The target was a GH36 C-terminal domain-containing protein from an unclassified Streptomyces.

Target sequence (residues cited without a prefix): MQHGHRYRLLAPGDGALTAVQYVDLGADRTVVLLWRLSASFGPAHPPLRLRGLDPGARYRDEDIAAECSAATLAGVGLTVPGLSEGDCASALVRLRRMV

Starting antibody Fv (heavy chain H: and light chain L:, each numbered sequentially): VH: EVQLQQSGPELVKPGASVKVSCKASGYTLTNGFIYWVKQNHGESLEWIAYIRLYNDEAFYNQKFQGKATVTLDKSSSTAFMHLNSLTSEDSAVYYCARFTVGPGFWGQGTLVTVSA VL: QAVVTQESALTTSPGETVTLTCRSSTGAVTMANLPNWVQEKPDHLFSGLIGVASIRLPGVPARFSGSLTGDKAVLTITGAQTEDEAIYFCALDYDYVWVFGGGTKLTVL

Predicted structure:
Amino acid sequence: MQHGHRYRLLAPGDGALTAVQYVDLGADRTVVLLWRLSASFGPAHPPLRLRGLDPGARYRDEDIAAECSAATLAGVGLTVPGLSEGDCASALVRLRRMV
Amino acid sequence: EVQLQQSGPELVKPGASVKVSCKASGYTLTNGFIYWVKQNHGESLEWIAYIRLYNDEAFYNQKFQGKATVTLDKSSSTAFMHLNSLTSEDSAVYYCARFTVGPGFWGQGTLVTVSA
Amino acid sequence: QAVVTQESALTTSPGETVTLTCRSSTGAVTMANLPNWVQEKPDHLFSGLIGVASIRLPGVPARFSGSLTGDKAVLTITGAQTEDEAIYFCALDYDYVWVFGGGTKLTVL
């Protein structure tokens, strides 16, 4: 058993962008992966509503020193900055629960 | 398709500095990371640093803080690593790699030799 | 300090299935470690194979697959070919610090 849960946030479809989220058992860490399956221009992805977070916590992306509440990530969603390659584009977002 | 072309080999004396370049072939570097990796004589690999292409923010292996400085020139699509105060222990092959969900593309390596 | 452990060497034959493993000194390897697999072919030719445990990177043949199995990351080569003779490195992320394993030298006879 891999310690945590996996969520499909965006299935492949028109636009060919896939998004998957992994959350560890304590909801301390979450990893969001986005990638395109084909070389195409697709519409901008919708905000990615994250799942399995600690609802009262804030989460931080250490790579850009930015933070957001779990409520915003689950309700409004995550938009990946700087994702500009039209084909074979991919992104990795890592969030850590703040104390 | 991204290709990474690194600068040529360096032969330098102890105490000197070197600046290794890593030029991407293609359009501007806009997302993902450039990672820098040291390959020691025993073929082991050590991560040195990465720079996030979106905002030019660098993160360092604590072992290399003060030794290495990584930067990005988006206008020339070139990443740089500056190594200072070189000793014989810094002699190695240094690689850049473009990382998105993994380090899919690597430069050819830059041999740095520090010889008294 | 975390240590990433791999088999030092493995031998296989063309057409065989071979499995390489990657273990963490801190416990089970999870998705939080962002497991990656990198191939070094002769003359220092590095390329990425697998990102985040299981994502096959662009241009990587379908015979390469990655997974998390038990406590470890695993790279499987299904139907090994002679050009697969190489050194395979695993890398794990420990809270924004990357650690490489020592590499597995795969011989294909």

All structures, and every gain, loss or retention of binding, were computed rather than measured.

## Design 1

Four mutations were combined: glutamine in place of H:Tyr50, aspartate in place of H:Glu57, leucine in place of H:Phe59 and asparagine in place of H:Phe99. H:Tyr50 had hydrogen-bonded to Asp63 and Arg94, and H:Phe59 had rested against Glu62 and Asp63; the other two made only marginal contact. The set was predicted to be damaging, and no reliable binding geometry emerged. Removing two aromatic rings beside Asp63 may have contributed.

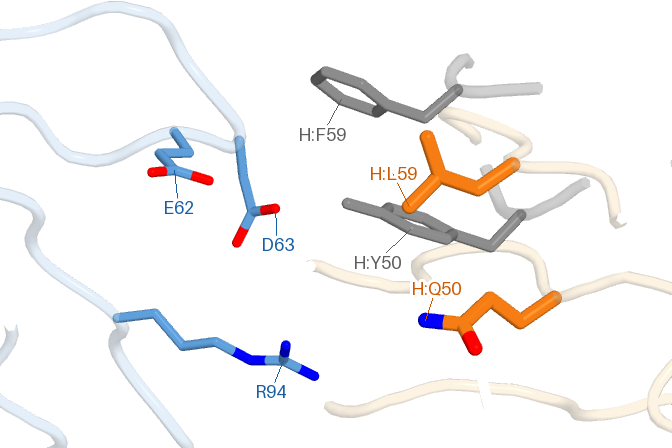
Glutamine in place of H:Tyr50 and leucine in place of H:Phe59, with old side chains gray, new ones orange, and target residues Glu62, Asp63 and Arg94 blue. In every panel, a dashed line is a polar contact in that particular model; the text counts only contacts that most of the models share.

## Design 2

Methionine was put in place of H:Val101, a CDR-H3 residue that grazed Leu33, Ser90 and Ala91. Predicted affinity was essentially unchanged. The longer side chain lay against Leu33, Trp35 and Ser90, and L:Ala28 and L:Thr30 reached His3, but these contacts apparently brought no net benefit. The starting sequence remained the working design.

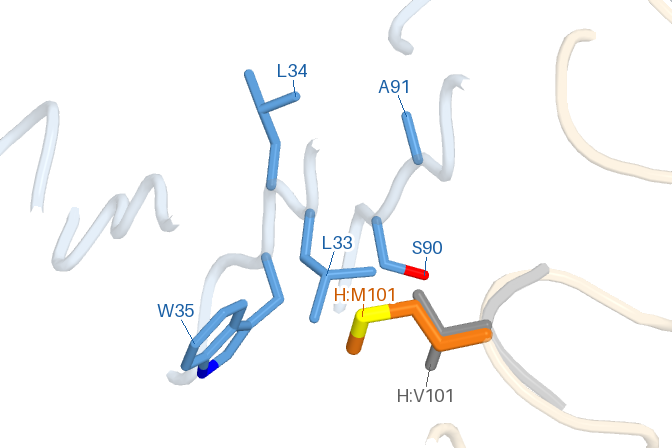
Methionine in place of H:Val101, near Leu33, Trp35, Ser90 and Ala91.

## Design 3

This design had histidine in place of H:Tyr50, the CDR-H2 hydrogen-bond partner of Asp63 and Arg94. The mutation was predicted to be tolerated, but was not retained. Histidine made no persistent target contact, and H:Phe59 left Glu62. New hydrogen bonds from L:Tyr96 to Asp63 may have compensated.

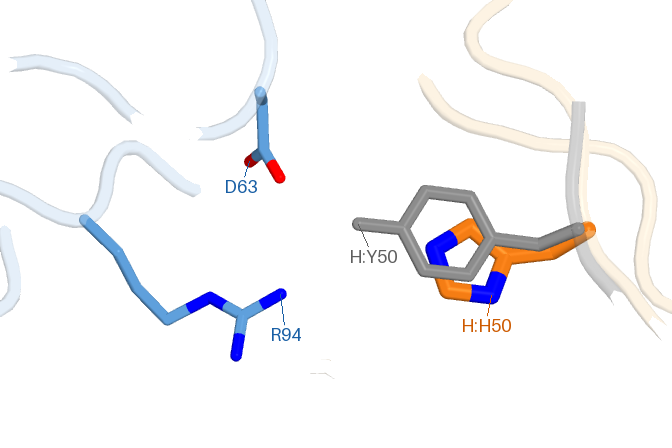
Histidine in place of H:Tyr50, with Asp63 and Arg94.

## Design 4

CDR-H3 received tryptophan in place of H:Phe99, which skimmed Leu92, and asparagine in place of H:Thr100, which hydrogen-bonded to Ser90. The light chain received phenylalanine in place of L:Leu34, seated against Val31, Leu92 and Arg94, and threonine in place of L:Asp95, salt-bridged to Arg29 and Arg96. Predicted affinity fell, and the complex could not be modelled with confidence. Crowding around Leu92 and loss of polar contacts were both plausible causes.

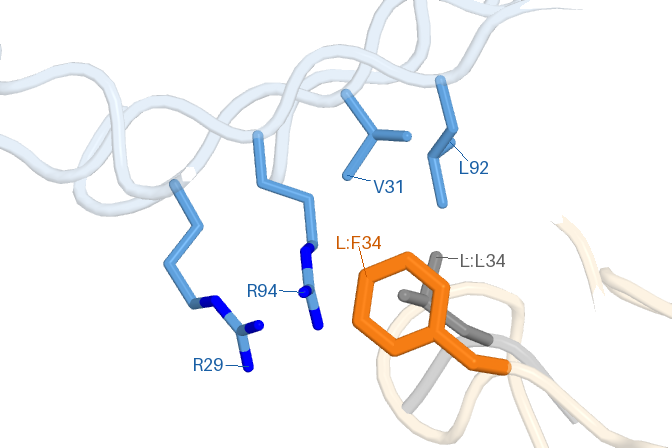
Phenylalanine in place of L:Leu34, with Arg29, Val31, Leu92 and Arg94.

## Design 5

Three mutations lay at lightly contacting positions: aspartate in place of H:Thr30, serine in place of H:Asn55 and alanine in place of H:Val101. The fourth put leucine in place of L:Tyr96, which lay against Glu62, Asp63 and Arg94 and hydrogen-bonded to the Glu62 backbone. The combination was computed to be unfavorable and left the binding mode uncertain. Loss of the tyrosine was a plausible but unproven cause.

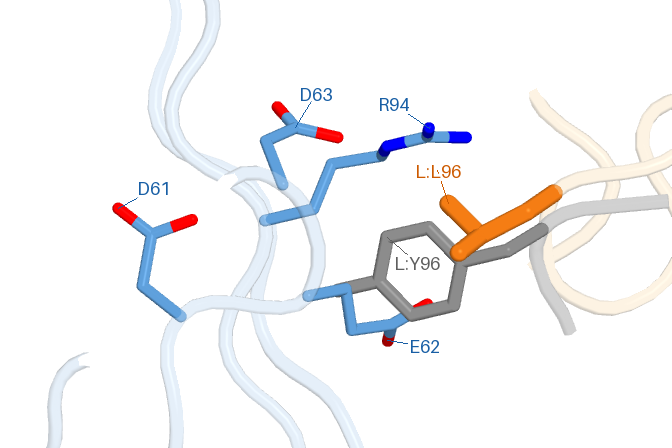
Leucine in place of L:Tyr96, near Glu62, Asp63 and Arg94.

## Design 6

Glutamate in place of L:Tyr96 was the sole mutation, replacing the CDR-L3 ring that touched Glu62, Asp63 and Arg94. It was predicted to destabilize the complex, and no dependable structure resulted. Like leucine, glutamate lacked the broad aromatic face, and its charge was probably also repelled by Glu62 and Asp63.

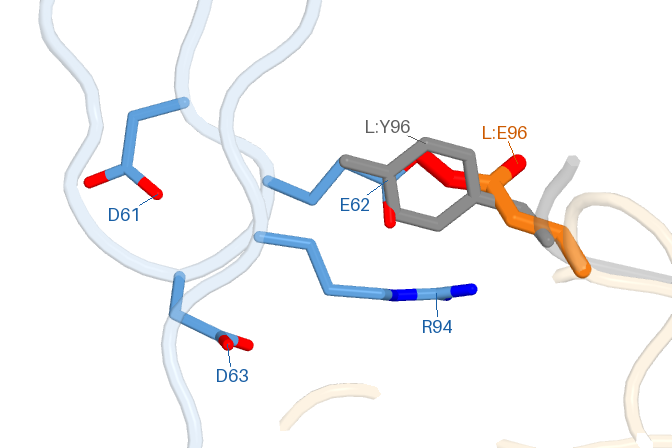
Glutamate in place of L:Tyr96, with Asp61, Glu62, Asp63 and Arg94.

## Design 7

Glycine was introduced in place of L:Leu34, the CDR-L1 side chain nestled against Val31, Leu92 and Arg94. Predicted affinity fell sharply, and the antibody could not be placed reliably. Deleting the side chain probably left a nonpolar patch uncovered and may have loosened the loop.

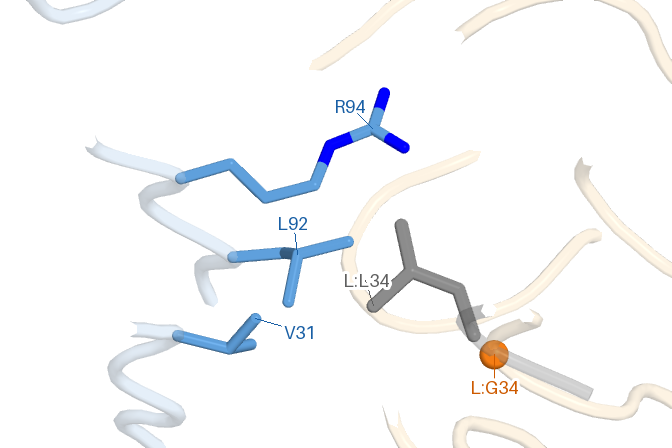
Glycine in place of L:Leu34, with Val31, Leu92 and Arg94.

## Design 8

This design carried leucine in place of H:Phe99, which only brushed Leu92. The mutation was computed to be neutral and was not kept. The antibody shifted, with the leucine skimming Arg94. H:Arg52 left Ile64, gained a salt bridge and backbone hydrogen bond to Glu62, and approached the like-charged Arg60. H:Tyr50 lost its hydrogen bond to Asp63, and H:Tyr54 left Pro81. Gains and losses appeared to cancel.

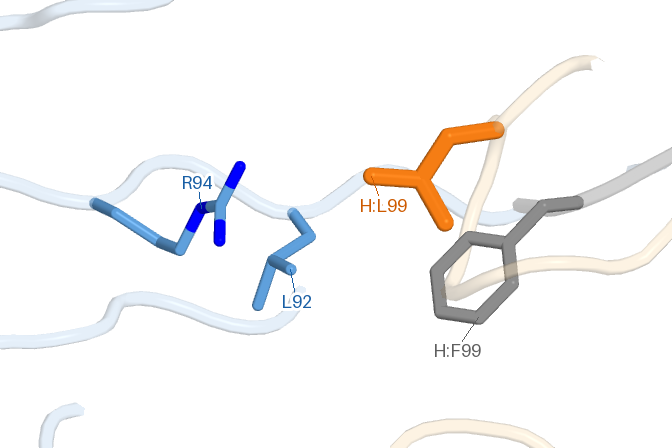
Leucine in place of H:Phe99, near Leu92 and Arg94.

## Design 9

CDR-H1 received glutamine in place of H:Thr30 and tyrosine in place of H:Asn31, both in slight contact around Gly82. With them came lysine in place of H:Phe59, which touched Glu62 and Asp63, and glutamate in place of L:Leu34, which touched Val31, Leu92 and Arg94. Together they were predicted to be damaging, and no trustworthy arrangement was found. A charge beside Val31 and Leu92 may have been costly, although it was not tested alone.

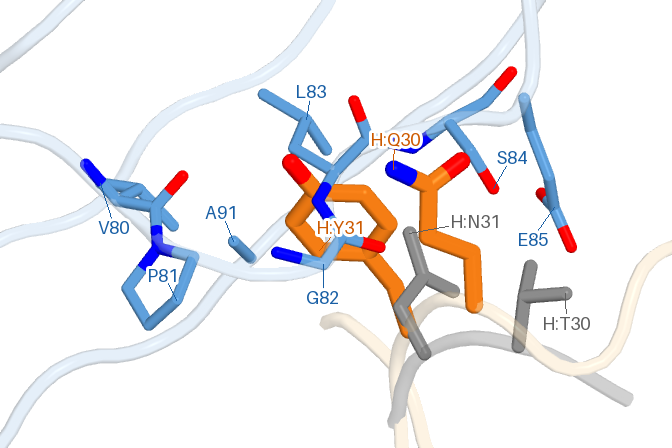
Tyrosine in place of H:Asn31 and glutamine in place of H:Thr30, overlaid on the working design's pose near Gly82, Leu83 and Glu85.

## Design 10

CDR-H2 carried tryptophan in place of H:Tyr50, histidine in place of H:Tyr54 and leucine in place of H:Phe59, replacing rings that together touched Glu62, Asp63, Pro81 and Arg94. CDR-L2 carried leucine in place of L:Val52, a neighbor of Leu33. The set was computed to be strongly unfavorable. Without a credible model of the complex, a poorer fit of the reshaped loops could only be conjectured.

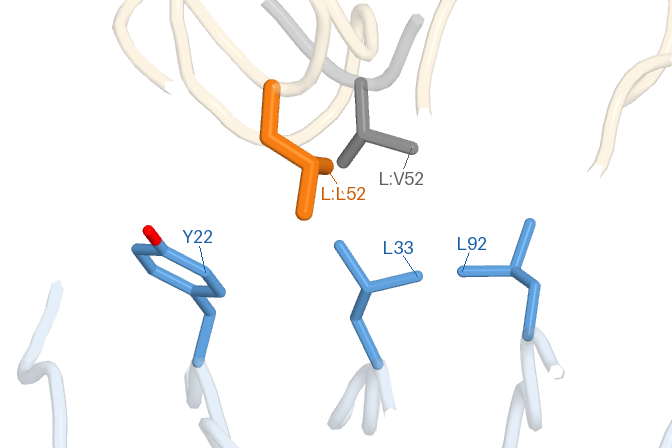
Leucine in place of L:Val52, with Tyr22, Leu33 and Leu92.

## Design 11

Asparagine was put in place of H:Arg52, which salt-bridged to Asp63 and touched Ile64. The other mutations replaced glancing contacts: tyrosine in place of H:Phe99 (near Leu92), isoleucine in place of H:Val101 (near Leu33, Ser90 and Ala91) and leucine in place of L:Ala32 (near Arg29). Predicted affinity rose greatly, and this became the working design.

H:Asn52 hydrogen-bonded to the Asp63 backbone, H:Ile101 met Trp35, Ser90 and Ala91, and L:Leu32 settled against Tyr22, Asp24 and Arg29, while H:Tyr99 only skimmed Leu92. Elsewhere, L:Thr30 reached His3 and L:Tyr96 lost its hydrogen bond to Glu62. Fuller packing by the larger aliphatic side chains may have helped, but this design did not separate the contributions.

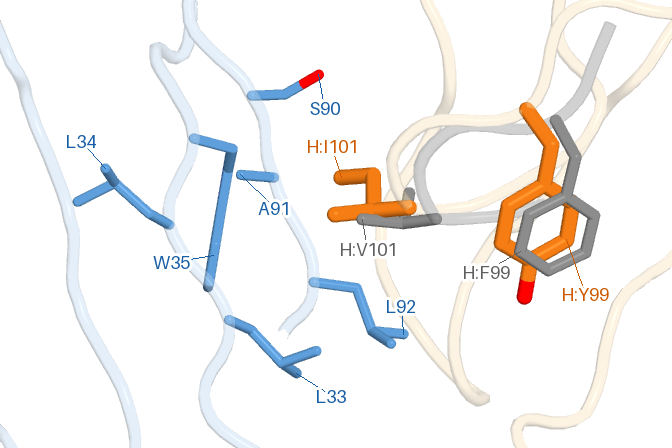
Isoleucine in place of H:Val101 and tyrosine in place of H:Phe99, with Trp35, Ser90, Ala91 and Leu92.

## Design 12

Lysine was introduced in place of H:Tyr27, a CDR-H1 residue resting on Asp87. The mutation was computed to be unfavorable. Lysine still touched Asp87 but formed no salt bridge, suggesting that the ring offered packing or loop support that a flexible, charged chain could not.

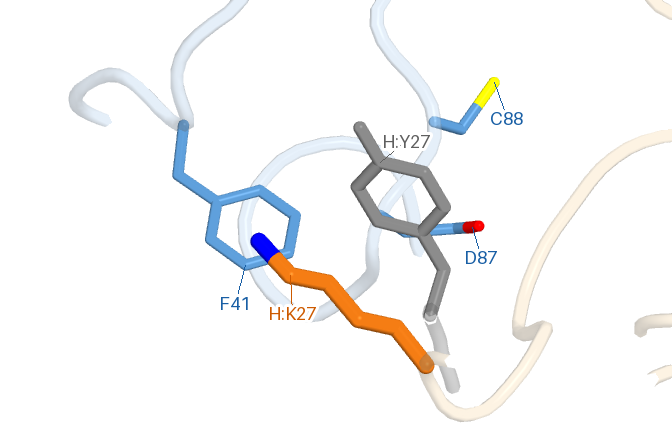
Lysine in place of H:Tyr27, with Phe41, Asp87 and Cys88.

## Design 13

This design had tyrosine in place of H:Thr30, which in the working design hydrogen-bonded to the Gly82 backbone. Predicted affinity fell. The ring lay against Glu85, but the hydrogen bond disappeared and H:Tyr54 also lost contact with Gly82. The smaller threonine probably allowed a closer fit to this target loop.

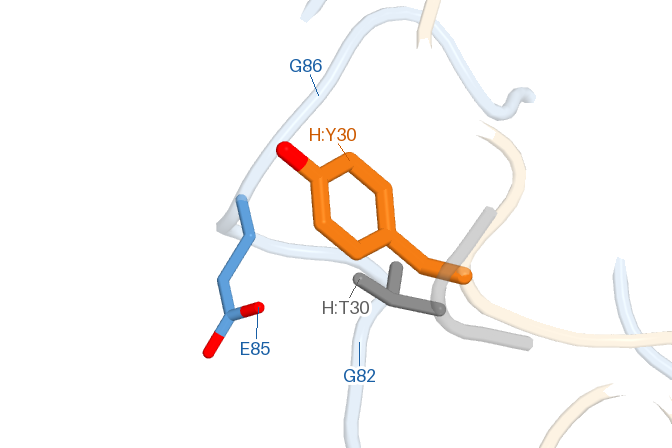
Tyrosine in place of H:Thr30, near Gly82, Glu85 and Gly86.

## Design 14

Arginine was returned in place of H:Asn52, which hydrogen-bonded to the Asp63 backbone. The reversion was predicted to destabilize the complex. The Asp63 salt bridge and Ile64 contact reappeared, but H:Tyr54 left Gly82 and H:Ile101 left Ala91. This isolated a predicted benefit of asparagine, perhaps because the bulk of arginine disturbed the overall fit more than its charge helped.

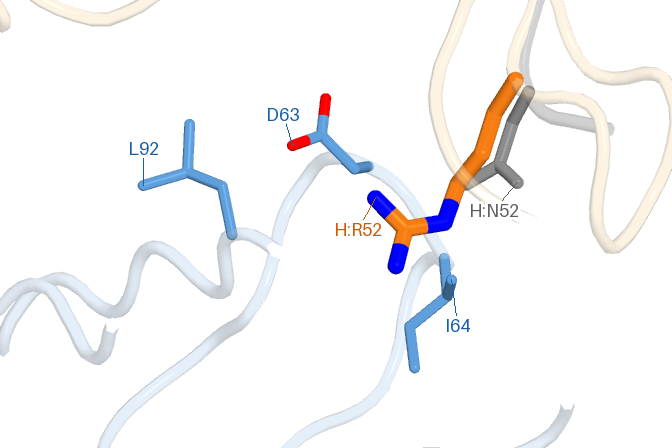
Arginine in place of H:Asn52, with Asp63, Ile64 and Leu92.

## Design 15

Lysine in place of H:Asn52, the Asp63 backbone partner, accompanied three light-chain mutations. These were glutamine in place of L:Thr30 (against His3), methionine in place of L:Leu32 (against Tyr22, Asp24 and Arg29) and valine in place of L:Asp95 (salt-bridged to Arg29 and Arg96). The combination was predicted to be severely damaging.

H:Lys52 hydrogen-bonded to the Glu62 backbone, and L:Met32 traded Asp24 for Thr30 and Val31. Both salt bridges were lost, as were the His3 contact, the H:Tyr50 hydrogen bond to Asp63, and contacts of H:Phe33 with Asp63 and H:Tyr54 with Gyl82's loop position. Depriving two arginines of their acidic partner probably contributed, as may the long cation at H:52.

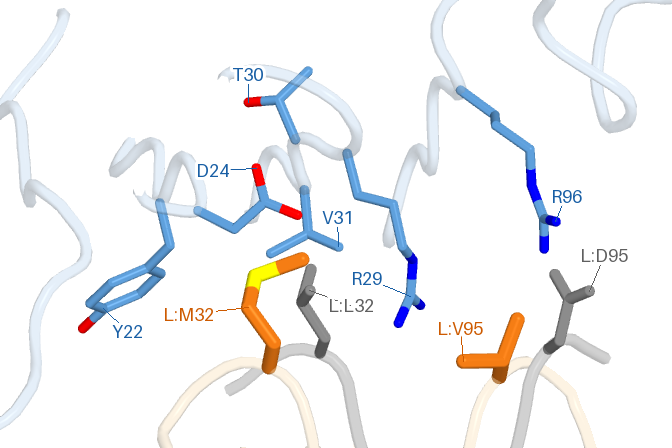
Methionine in place of L:Leu32 and valine in place of L:Asp95, with Tyr22, Asp24, Arg29 and Arg96.

## Design 16

Asparagine was put in place of H:Phe33, a CDR-H1 ring lying against Asp63. The mutation was predicted to be advantageous and was retained. H:Asn33 made no lasting target contact, while H:Asn55 gained a hydrogen bond to the Ile64 backbone and H:Asn52 lost its bond to Asp63. The benefit seemed indirect: removing the ring may have let CDR-H2 resettle or left Asp63 better hydrated.

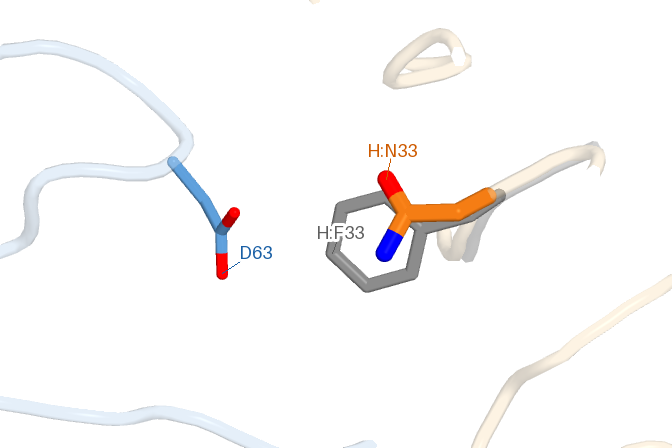
Asparagine in place of H:Phe33, with Asp63.

## Final design and target preferences

Design 16 was the best overall, with predicted binding far stronger than at the start. It carried H:Asn33, H:Asn52, H:Tyr99, H:Ile101 and L:Leu32.

Final sequence: VH: EVQLQQSGPELVKPGASVKVSCKASGYTLTNGNIYWVKQNHGESLEWIAYINLYNDEAFYNQKFQGKATVTLDKSSSTAFMHLNSLTSEDSAVYYCARYTIGPGFWGQGTLVTVSA VL: QAVVTQESALTTSPGETVTLTCRSSTGAVTMLNLPNWVQEKPDHLFSGLIGVASIRLPGVPARFSGSLTGDKAVLTITGAQTEDEAIYFCALDYDYVWVFGGGTKLTVL

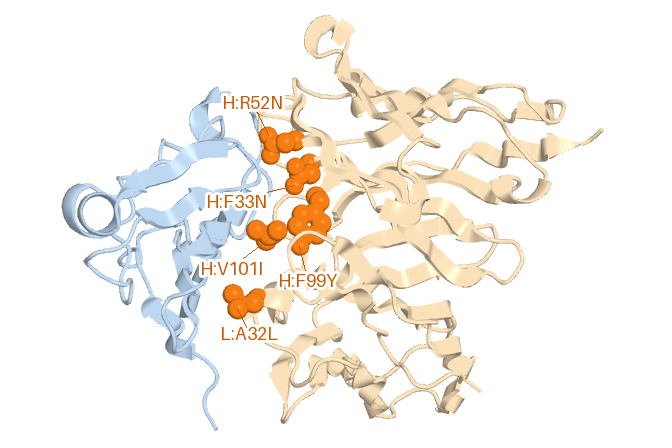
The final complex, with the target pale blue, the binder pale orange and side chains that differ from the start as orange spheres.

The predictions favored an aliphatic side chain at L:34 against Val31 and Leu92, tyrosines at L:96 beside Glu62, Asp63 and Arg94 and at H:27 beside Asp87, and threonine at H:30 against the Gly82 backbone. Near Asp63, they preferred compact, neutral asparagines at H:33 and H:52. Single mutations supported each of these choices.

Less direct evidence favored branched nonpolar residues at H:101 against Leu33 and Trp35 and at L:32 against Tyr22. The final model also paired L:Asp93 with Arg94, L:Asp95 with Arg96, and H:Thr100 with Ser90. H:Tyr50 hydrogen-bonded to Asp63 and Arg94, although H:50, H:99 and H:101 each tolerated a substitution in the starting design.

The predictions argued against stripping the side chain from L:34, placing an acid at L:96 or lysine at H:27, adding a bulky ring at H:30, or using arginine at H:52, even though it formed a salt bridge.